The binder covered a mostly helical face of a type II toxin-antitoxin system RelE/ParE family toxin from Pseudanabaena, where hydrophobic side chains lay among charged ones. It was a nanobody, numbered here sequentially along its chain, as is the target.

Target sequence: MHSIIIALPARADITHNYEYLSEFNSEVALKFFDSTRYSFAEIARNPQIGRNYPTNNPRLNGLRKWYVKGFRKHLIFYRIQELSIEIVRVLQGVQDIESILNNES

Starting nanobody: QVQLQESGGGLVQAGGSLRLSCAASGRITDLPVMGWYRQAPGKERELVATIAWFGAPNYADSVRGRFTIARDNAKNTVYLQMNSLNPEDTAVYYCNALDFTVTRAGFEDYWGQGTQVTVSS

In silico complex, binder last:
């Protein structure tokens, strides 16, 4: 019975991804926002669905990777906590994911 | 819960202008996207404009250049300035807001009750 907590960097990620997509197609951008939240709900129902994603950052022990349904290039990075699921980042595959995560506070 | 209340609708002659407002109240944290949709009788609800918290606005092609969306984040209020109105703009206009709240069951968007805009010839 886990609640979803979206970290501030992940909220910024989602907003920036929305804004980028909206420059091309507003309806695709809205679908992205919907699909992102659907994927968060899917993780809440099945926290083990994402793959383990090892990092060198000890603050991110137990990090898992999943994707935004319908947007395979957008990846959801999350951790399972005792009472919650923390959404850490929502990054595109073209970003320097390892550098971003290694510098995550 | 977030509640959305539209105002500013009414009857206007073709070529005229109206300004719609939508104020959000209740348990407001972040509203990353706010926007306006409209529904004419017998038609599906369609997107009119959206605006992200700090981002540029986006418009449907049918209103680009005539309508302007803006938001006042301090008041959690979004505005739609509608210029050069024509009879095809006649519809119920709905305010919409997205937030980051997600549960195991899913998520909800917030919708206002709608405000009627009628453009006469």
């Amino acid at each position: 019975m886990h609640s979803i907590i979206i970290a501030l960097p992940a909220r910024a990620d989602i907003t920036h991804n929305y804004e980028y997509l909206s420059e091309f197609n507003s309806e695709v951008a809205l679908k992205f926002f919907d699909s992102t939240r659907y994927s968060f709900a899917e993780i809440a129902r099945n926290p083990q669905i994402g793959r383990n994603y090892p990092t060198n950052n000890p603050r991110l022990n137990g990090l898992r990777k999943w994707y935004v349904k319908g947007f395979r290039k957008h990846l959801i990075f999350y951790r399972i906590q005792e009472l919650s699921i923390e959404i850490v980042r929502v990054l595109q595959g073209v970003q320097d994911i390892e550098s971003i995560l290694n510098n995550e506070s | 819960q977030v509640q959305l209340q539209e105002s500013g609708g009414g009857l206007v002659q073709a070529g005229g202008s109206l300004r719609l407002s939508c104020a959000a109240s209740g348990r407001i944290t972040d509203l990353p996207v706010m926007g306006w949709y409209r529904q004419a009788p017998g038609k599906e609800r369609e997107l009119v404009a959206t605006i992200a918290w700090f981002g540029a606005p986006n418009y449907a092609d049918s209103v680009r250049g005539r309508f302007t969306i803006a938001r006042d984040n301090a008041k959690n209020t979004v505005y739609l300035q509608m210029n050069s109105l024509n009879p095809e703009d006649t519809a119920v206009y709905y305010c919409n807001a997205l937030d980051f709240t997600v549960t195991r069951a899913g998520f909800e968007d917030y919708w206002g009750q709608g405000t009627q805009v009628t453009v006469s010839s």

CDR1 and CDR2 met the target around Tyr18 and Phe33, while CDR3 stretched from the target's Ile6 and Ile14 across Arg37 to Arg45. All structures were computed, and each swap's effect was inferred from those models rather than measured. Each step altered the parent sequence, the best design up to then.

## Step 1: Asn58

The first swap put leucine in place of Asn58, a CDR2 residue hydrogen-bonded to the target's Ser22. Under this swap, predicted affinity fell sharply. Leucine touched Ser22 and Ser26 but could not make the hydrogen bond, and the binder's Leu47 lost the target's Leu30. These serines probably suited a polar partner.

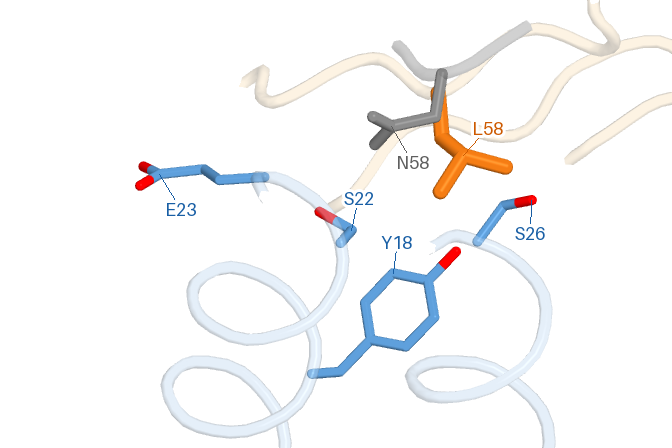
Leucine (orange) in place of Asn58 (gray), with target residues including Ser22 and Ser26 in blue. These views use one predicted model apiece and draw its polar contacts as dashes; the text goes by what most predictions agree on, which may be fewer bonds.

## Step 2: Phe100

Leucine went in place of Phe100, which sat in CDR3 against the target's Ile6, Arg11, Ile14 and Phe33. What this did to modelled binding was strengthen it. Leucine kept those neighbours and added Arg37, although the binder's Leu47 left Leu30. A smaller, still hydrophobic side chain may have fitted the patch more comfortably. The variant became the parent sequence.

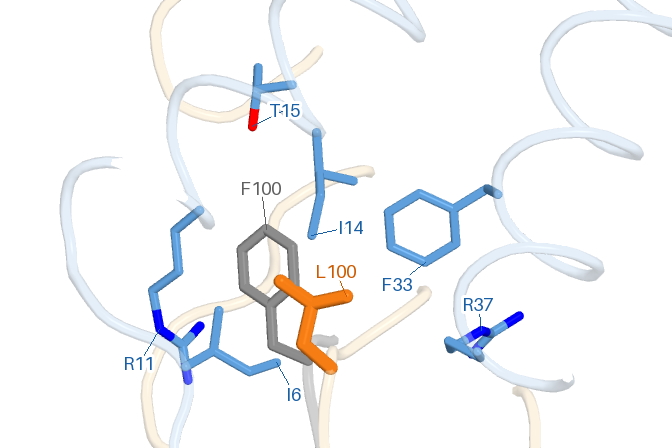
Leucine in place of Phe100, among the target's Ile6, Arg11, Ile14, Phe33 and Arg37.

## Step 3: Asn58

Leucine in place of Asn58, still bonded to the target's Ser22, was tried on the new parent sequence. Relative to that parent, it was predicted to be detrimental to binding. Leucine again touched Ser22 and Ser26 without the hydrogen bond, the likely cost in both backgrounds.

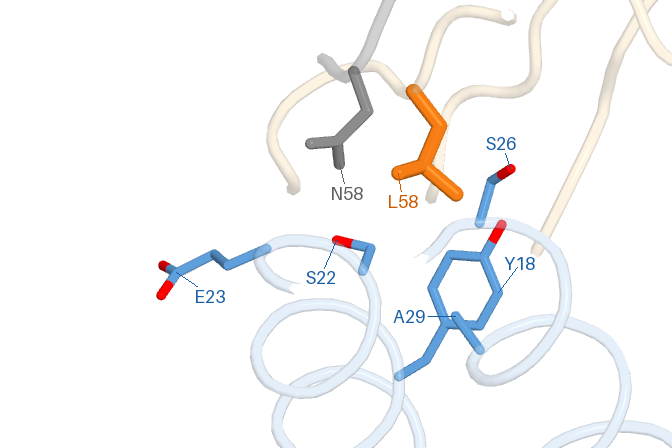
Leucine in place of Asn58, near the target's Tyr18, Ser22 and Ser26.

## Step 4: Asp99

Next came leucine in place of Asp99, a CDR3 residue with a backbone hydrogen bond to the target's Arg37. Computed affinity dropped steeply, and the model could not place the binder reliably. A backbone bond did not explain such a side-chain preference; aspartate may have supported the loop's shape.

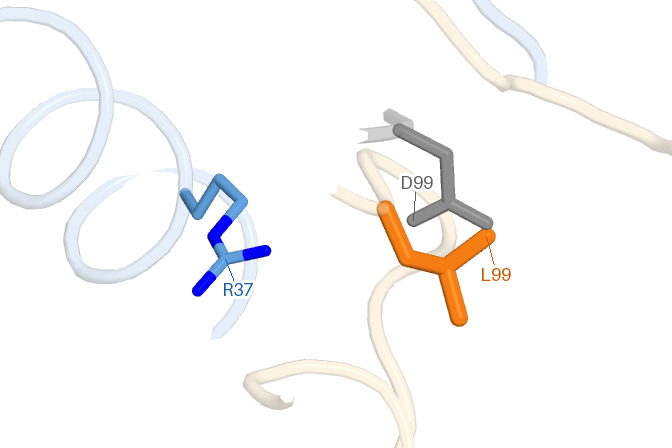
Leucine in place of Asp99, beside the target's Arg37.

## Step 5: Val102

Tryptophan went in place of Val102, which rested in CDR3 on the target's Arg37, Phe40 and Ala41. The swap left predicted binding about as it was. Tryptophan touched Ser3, Ile4, Ala41 and Ala44, and the binder's Phe107 gained Ile6 and Phe40, but its Arg104 lost Met1, Ala44 and a backbone hydrogen bond to Arg45. Gains and losses apparently cancelled, and valine stayed.

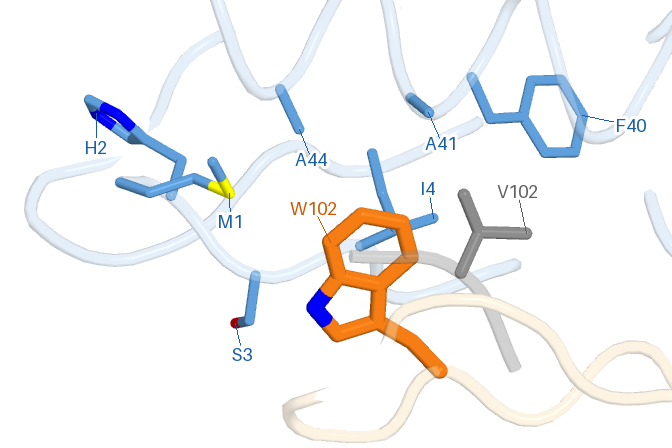
Tryptophan in place of Val102, near the target's Ser3, Ile4, Phe40, Ala41 and Ala44.

## Step 6: Leu100

Aspartate went in place of Leu100, which touched the target's Ile6, Arg11, Ile14, Phe33 and Arg37. This was likely very detrimental to binding, by the prediction, and no trustworthy arrangement emerged. Despite the nearby arginines, burying a carboxylate against hydrophobic side chains was probably too costly.

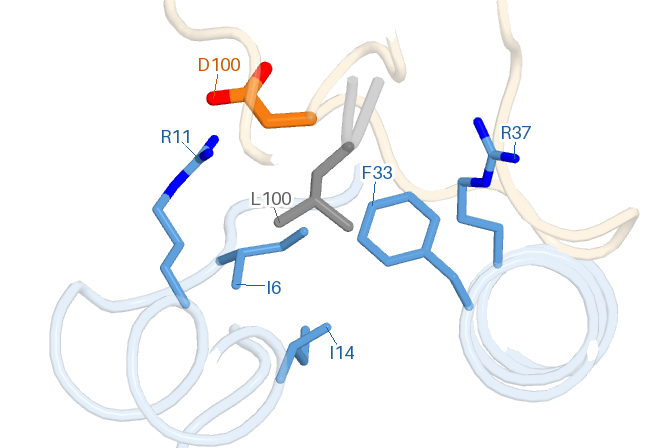
Aspartate in place of Leu100, overlaid on the parent's pose by the target's Ile6, Ile14 and Phe33.

## Step 7: Val33

In CDR1, methionine went in place of Val33, which lay against the target's Tyr18 and Phe33. Under this swap, modelled affinity went far down. Methionine kept both neighbours, but the binder shifted: its Ala52 left Glu19, Asn58 lost its bond to Ser22, and Leu100 left Arg11. New contacts with the target's Ala12 and Ile4 did not compensate. The longer side chain seemed to crowd the site.

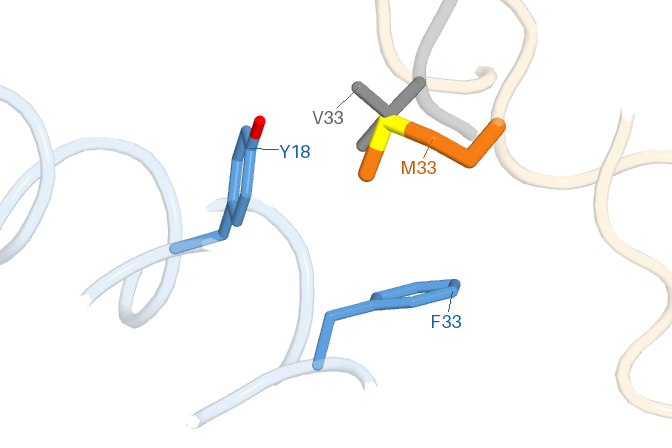
Methionine in place of Val33, against the target's Tyr18 and Phe33.

## Step 8: Leu98

Isoleucine went in place of Leu98, a CDR3 residue touching the target's Phe33. The effect on predicted binding was to weaken it greatly. Isoleucine still touched Phe33, so the contacts offered no explanation. Branching next to the backbone may have suited this position poorly.

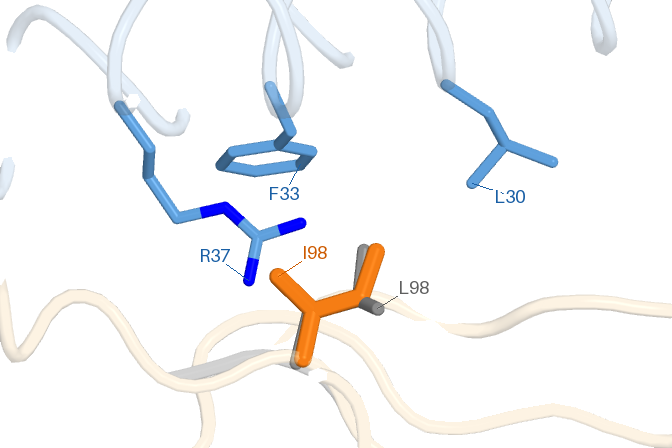
Isoleucine in place of Leu98, near the target's Leu30, Phe33 and Arg37.

## Step 9: Pro32

Serine went in place of Pro32, which leaned from CDR1 on the target's Phe33. Relative to the parent sequence, this was expected to harm binding badly. Serine only grazed Phe33. The binder's Leu31 gained Ile6 and Arg11, but its Leu100 left Arg11, and the hydrogen bonds from Thr50 to Tyr18 and Asn58 to Ser22 disappeared. Proline probably supplied both nonpolar contact and loop rigidity.

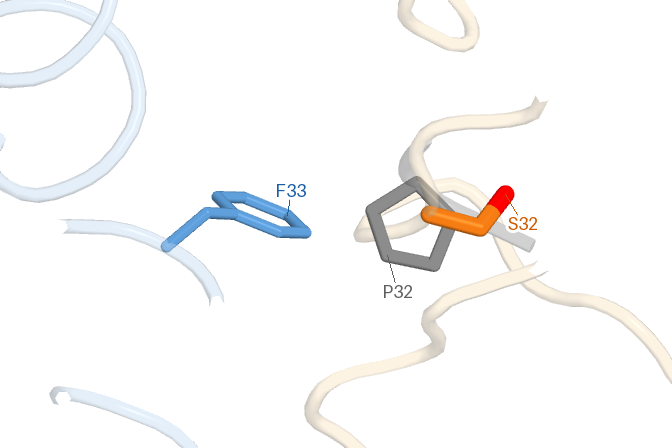
Serine in place of Pro32 beside the target's Phe33, with the parent overlaid on the variant's pose.

## Step 10: Leu100

Isoleucine went in place of Leu100, the residue on the target's Ile6, Ile14 and Phe33 patch. Computed affinity went down. Isoleucine kept those contacts but missed Arg11 and Arg37, and the binder's Asn58 switched its bond to the backbone of Ser22. Since the two side chains are isomers, shape evidently mattered alongside hydrophobicity.

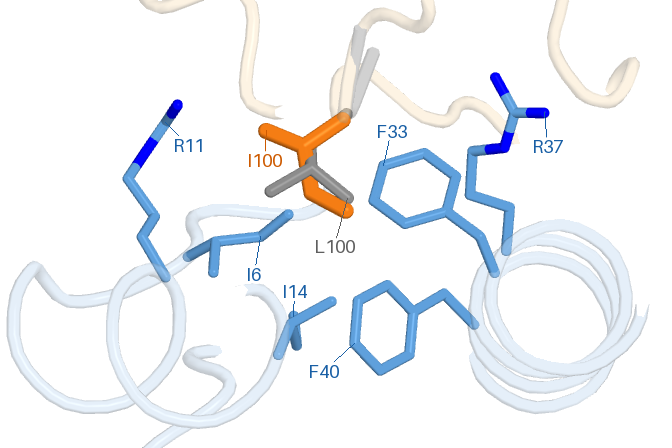
Isoleucine in place of Leu100, among the target's Ile6, Arg11, Ile14, Phe33 and Arg37.

## Step 11: Gly106

Valine went in place of Gly106, a CDR3 residue that just brushed the target's Ala41 and Arg45. The swap weakened modelled binding severely. Valine found no consistent partner; the binder's Val102 traded Arg37 for Ile4, Arg104 left Ala44, and Asn58 bonded to Ser22's backbone instead. The loop may have needed a bend that glycine permits and valine resists.

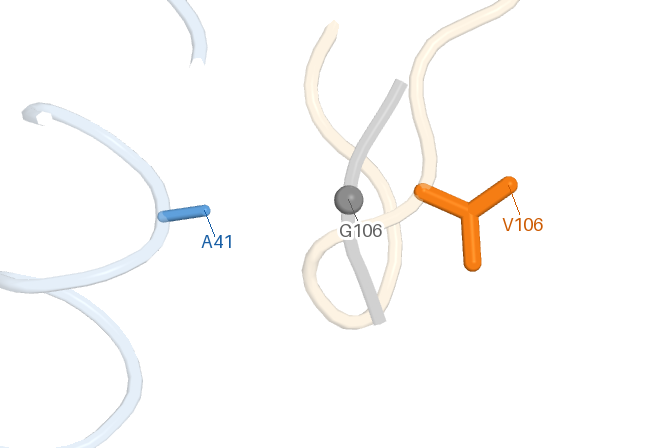
Valine in place of Gly106, near the target's Ala41.

## Step 12: Val33

Leucine went in place of Val33, the neighbour of the target's Tyr18 and Phe33. It was predicted to be strongly detrimental to binding. Both contacts remained and the binder's Phe54 gained Ala12, but the same links to Glu19, Ser22 and Arg11 vanished as with methionine. There was probably little room beyond valine.

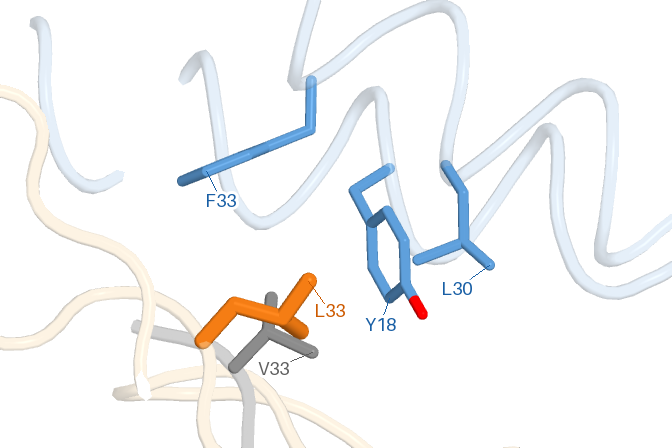
Leucine in place of Val33, near the target's Tyr18, Leu30 and Phe33.

## Step 13: Leu100

Glutamine went in place of Leu100, against the target's Ile6, Ile14 and Phe33 and the flanking arginines. Under this swap, expected affinity plunged, and the binder's placement became uncertain. Together with aspartate, this suggested that the patch disfavored polar groups even without a charge.

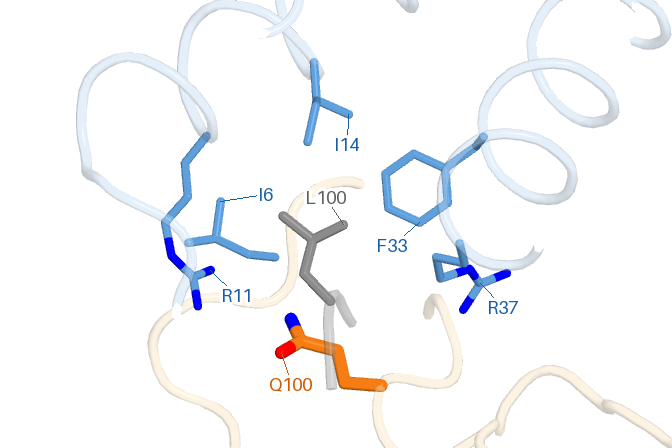
Glutamine in place of Leu100, overlaid on the parent's pose by the target's Ile6, Ile14 and Phe33.

## Step 14: Val102

Histidine went in place of Val102, which contacted the target's Arg37, Phe40 and Ala41. What this did to predicted binding was weaken it drastically, leaving no dependable model of the complex. Because the larger tryptophan had been tolerated, polarity was a likelier cause than size.

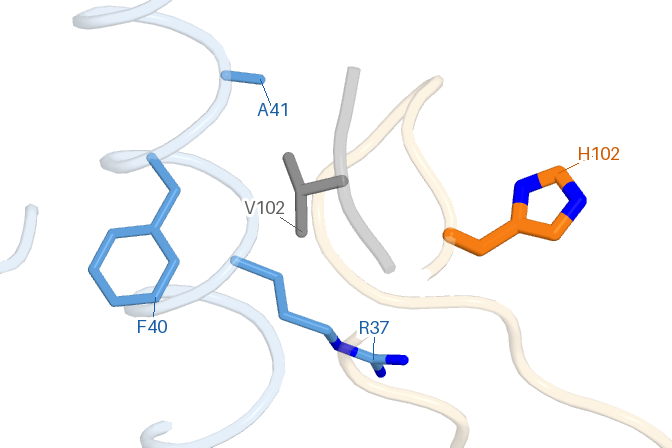
Histidine in place of Val102, overlaid on the parent's pose by the target's Arg37, Phe40 and Ala41.

## Step 15: Leu98

Lysine went in place of Leu98, whose target partner was Phe33. Relative to the parent sequence, the swap was computed to be beneficial for binding. Lysine lay along Leu30, Phe33 and Arg37 and formed a salt bridge with Asp34. The binder's Leu47 and Thr50 gained Leu30 and Asn58 gained Ser26, while Leu100 lost Arg37. The unbranched chain seemed to preserve nonpolar contact while delivering a charge whose pairing outweighed repulsion from Arg37. This became the parent sequence.

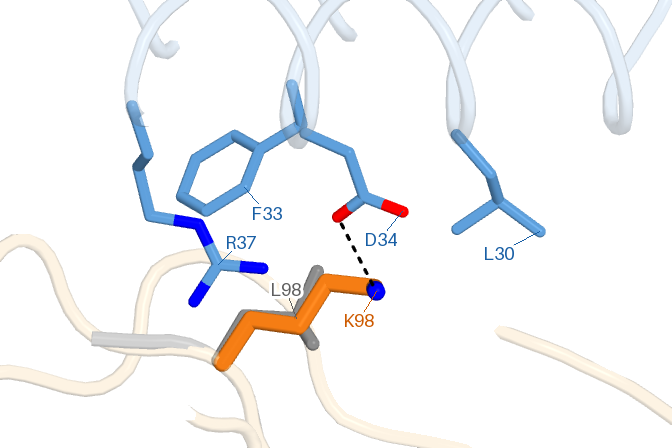
Lysine in place of Leu98, among the target's Leu30, Phe33, Asp34 and Arg37.

## Step 16: Asp99

Methionine went in place of Asp99, with its backbone bond to the target's Arg37. Predicted affinity fell a long way. That bond survived and the binder's Gly55 gained a backbone bond to Glu19, but Phe54 lost Thr15 and Glu19, and Asn58 lost Ser26. The local contacts did not explain this; as with leucine, removing aspartate may have unsettled CDR3.

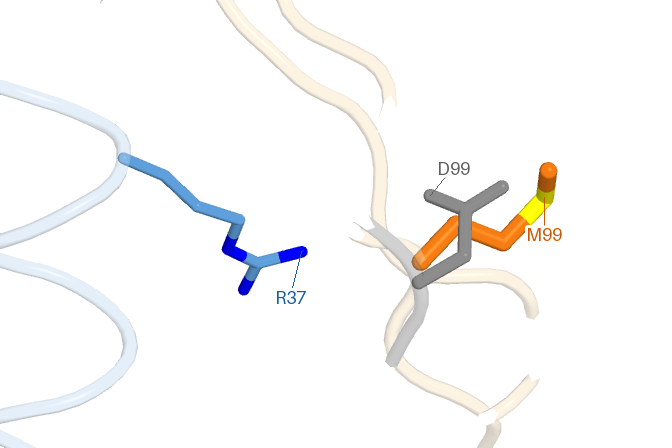
Methionine in place of Asp99, beside the target's Arg37.

## What the predictions favored

The best design carried leucine in place of Phe100 and lysine in place of Leu98. It was predicted to bind far better than the starting nanobody, with a confidently modelled interface.

Final nanobody: QVQLQESGGGLVQAGGSLRLSCAASGRITDLPVMGWYRQAPGKERELVATIAWFGAPNYADSVRGRFTIARDNAKNTVYLQMNSLNPEDTAVYYCNAKDLTVTRAGFEDYWGQGTQVTVSS

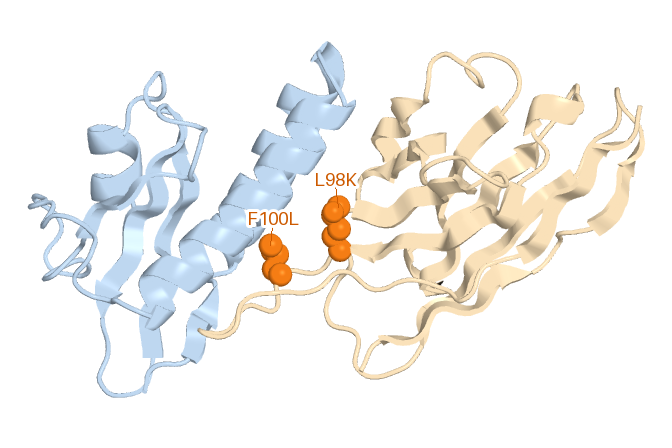
The final complex, with the target pale blue, the binder pale orange and the changed side chains as orange spheres.

The predictions favored hydrophobic cover for the target's Ile6, Ile14 and Phe33, best supplied by leucine at binder position 100, and lysine at 98 to reach the target's Asp34. Against the target's Tyr18 and Phe33, they favored the binder's compact Val33 and Pro32. Position 102 accepted valine or tryptophan near the target's Ala41, and position 58 preferred asparagine, which could hydrogen-bond to Ser22. The binder's Asp30 and Asp109 formed salt bridges with Arg11 and Arg37, but were never varied.

The models argued against polar side chains at binder positions 100 and 102, isoleucine at 98 or 100, longer side chains at 33, serine at 32, and hydrophobic replacements for Asn58, Asp99 or Gly106.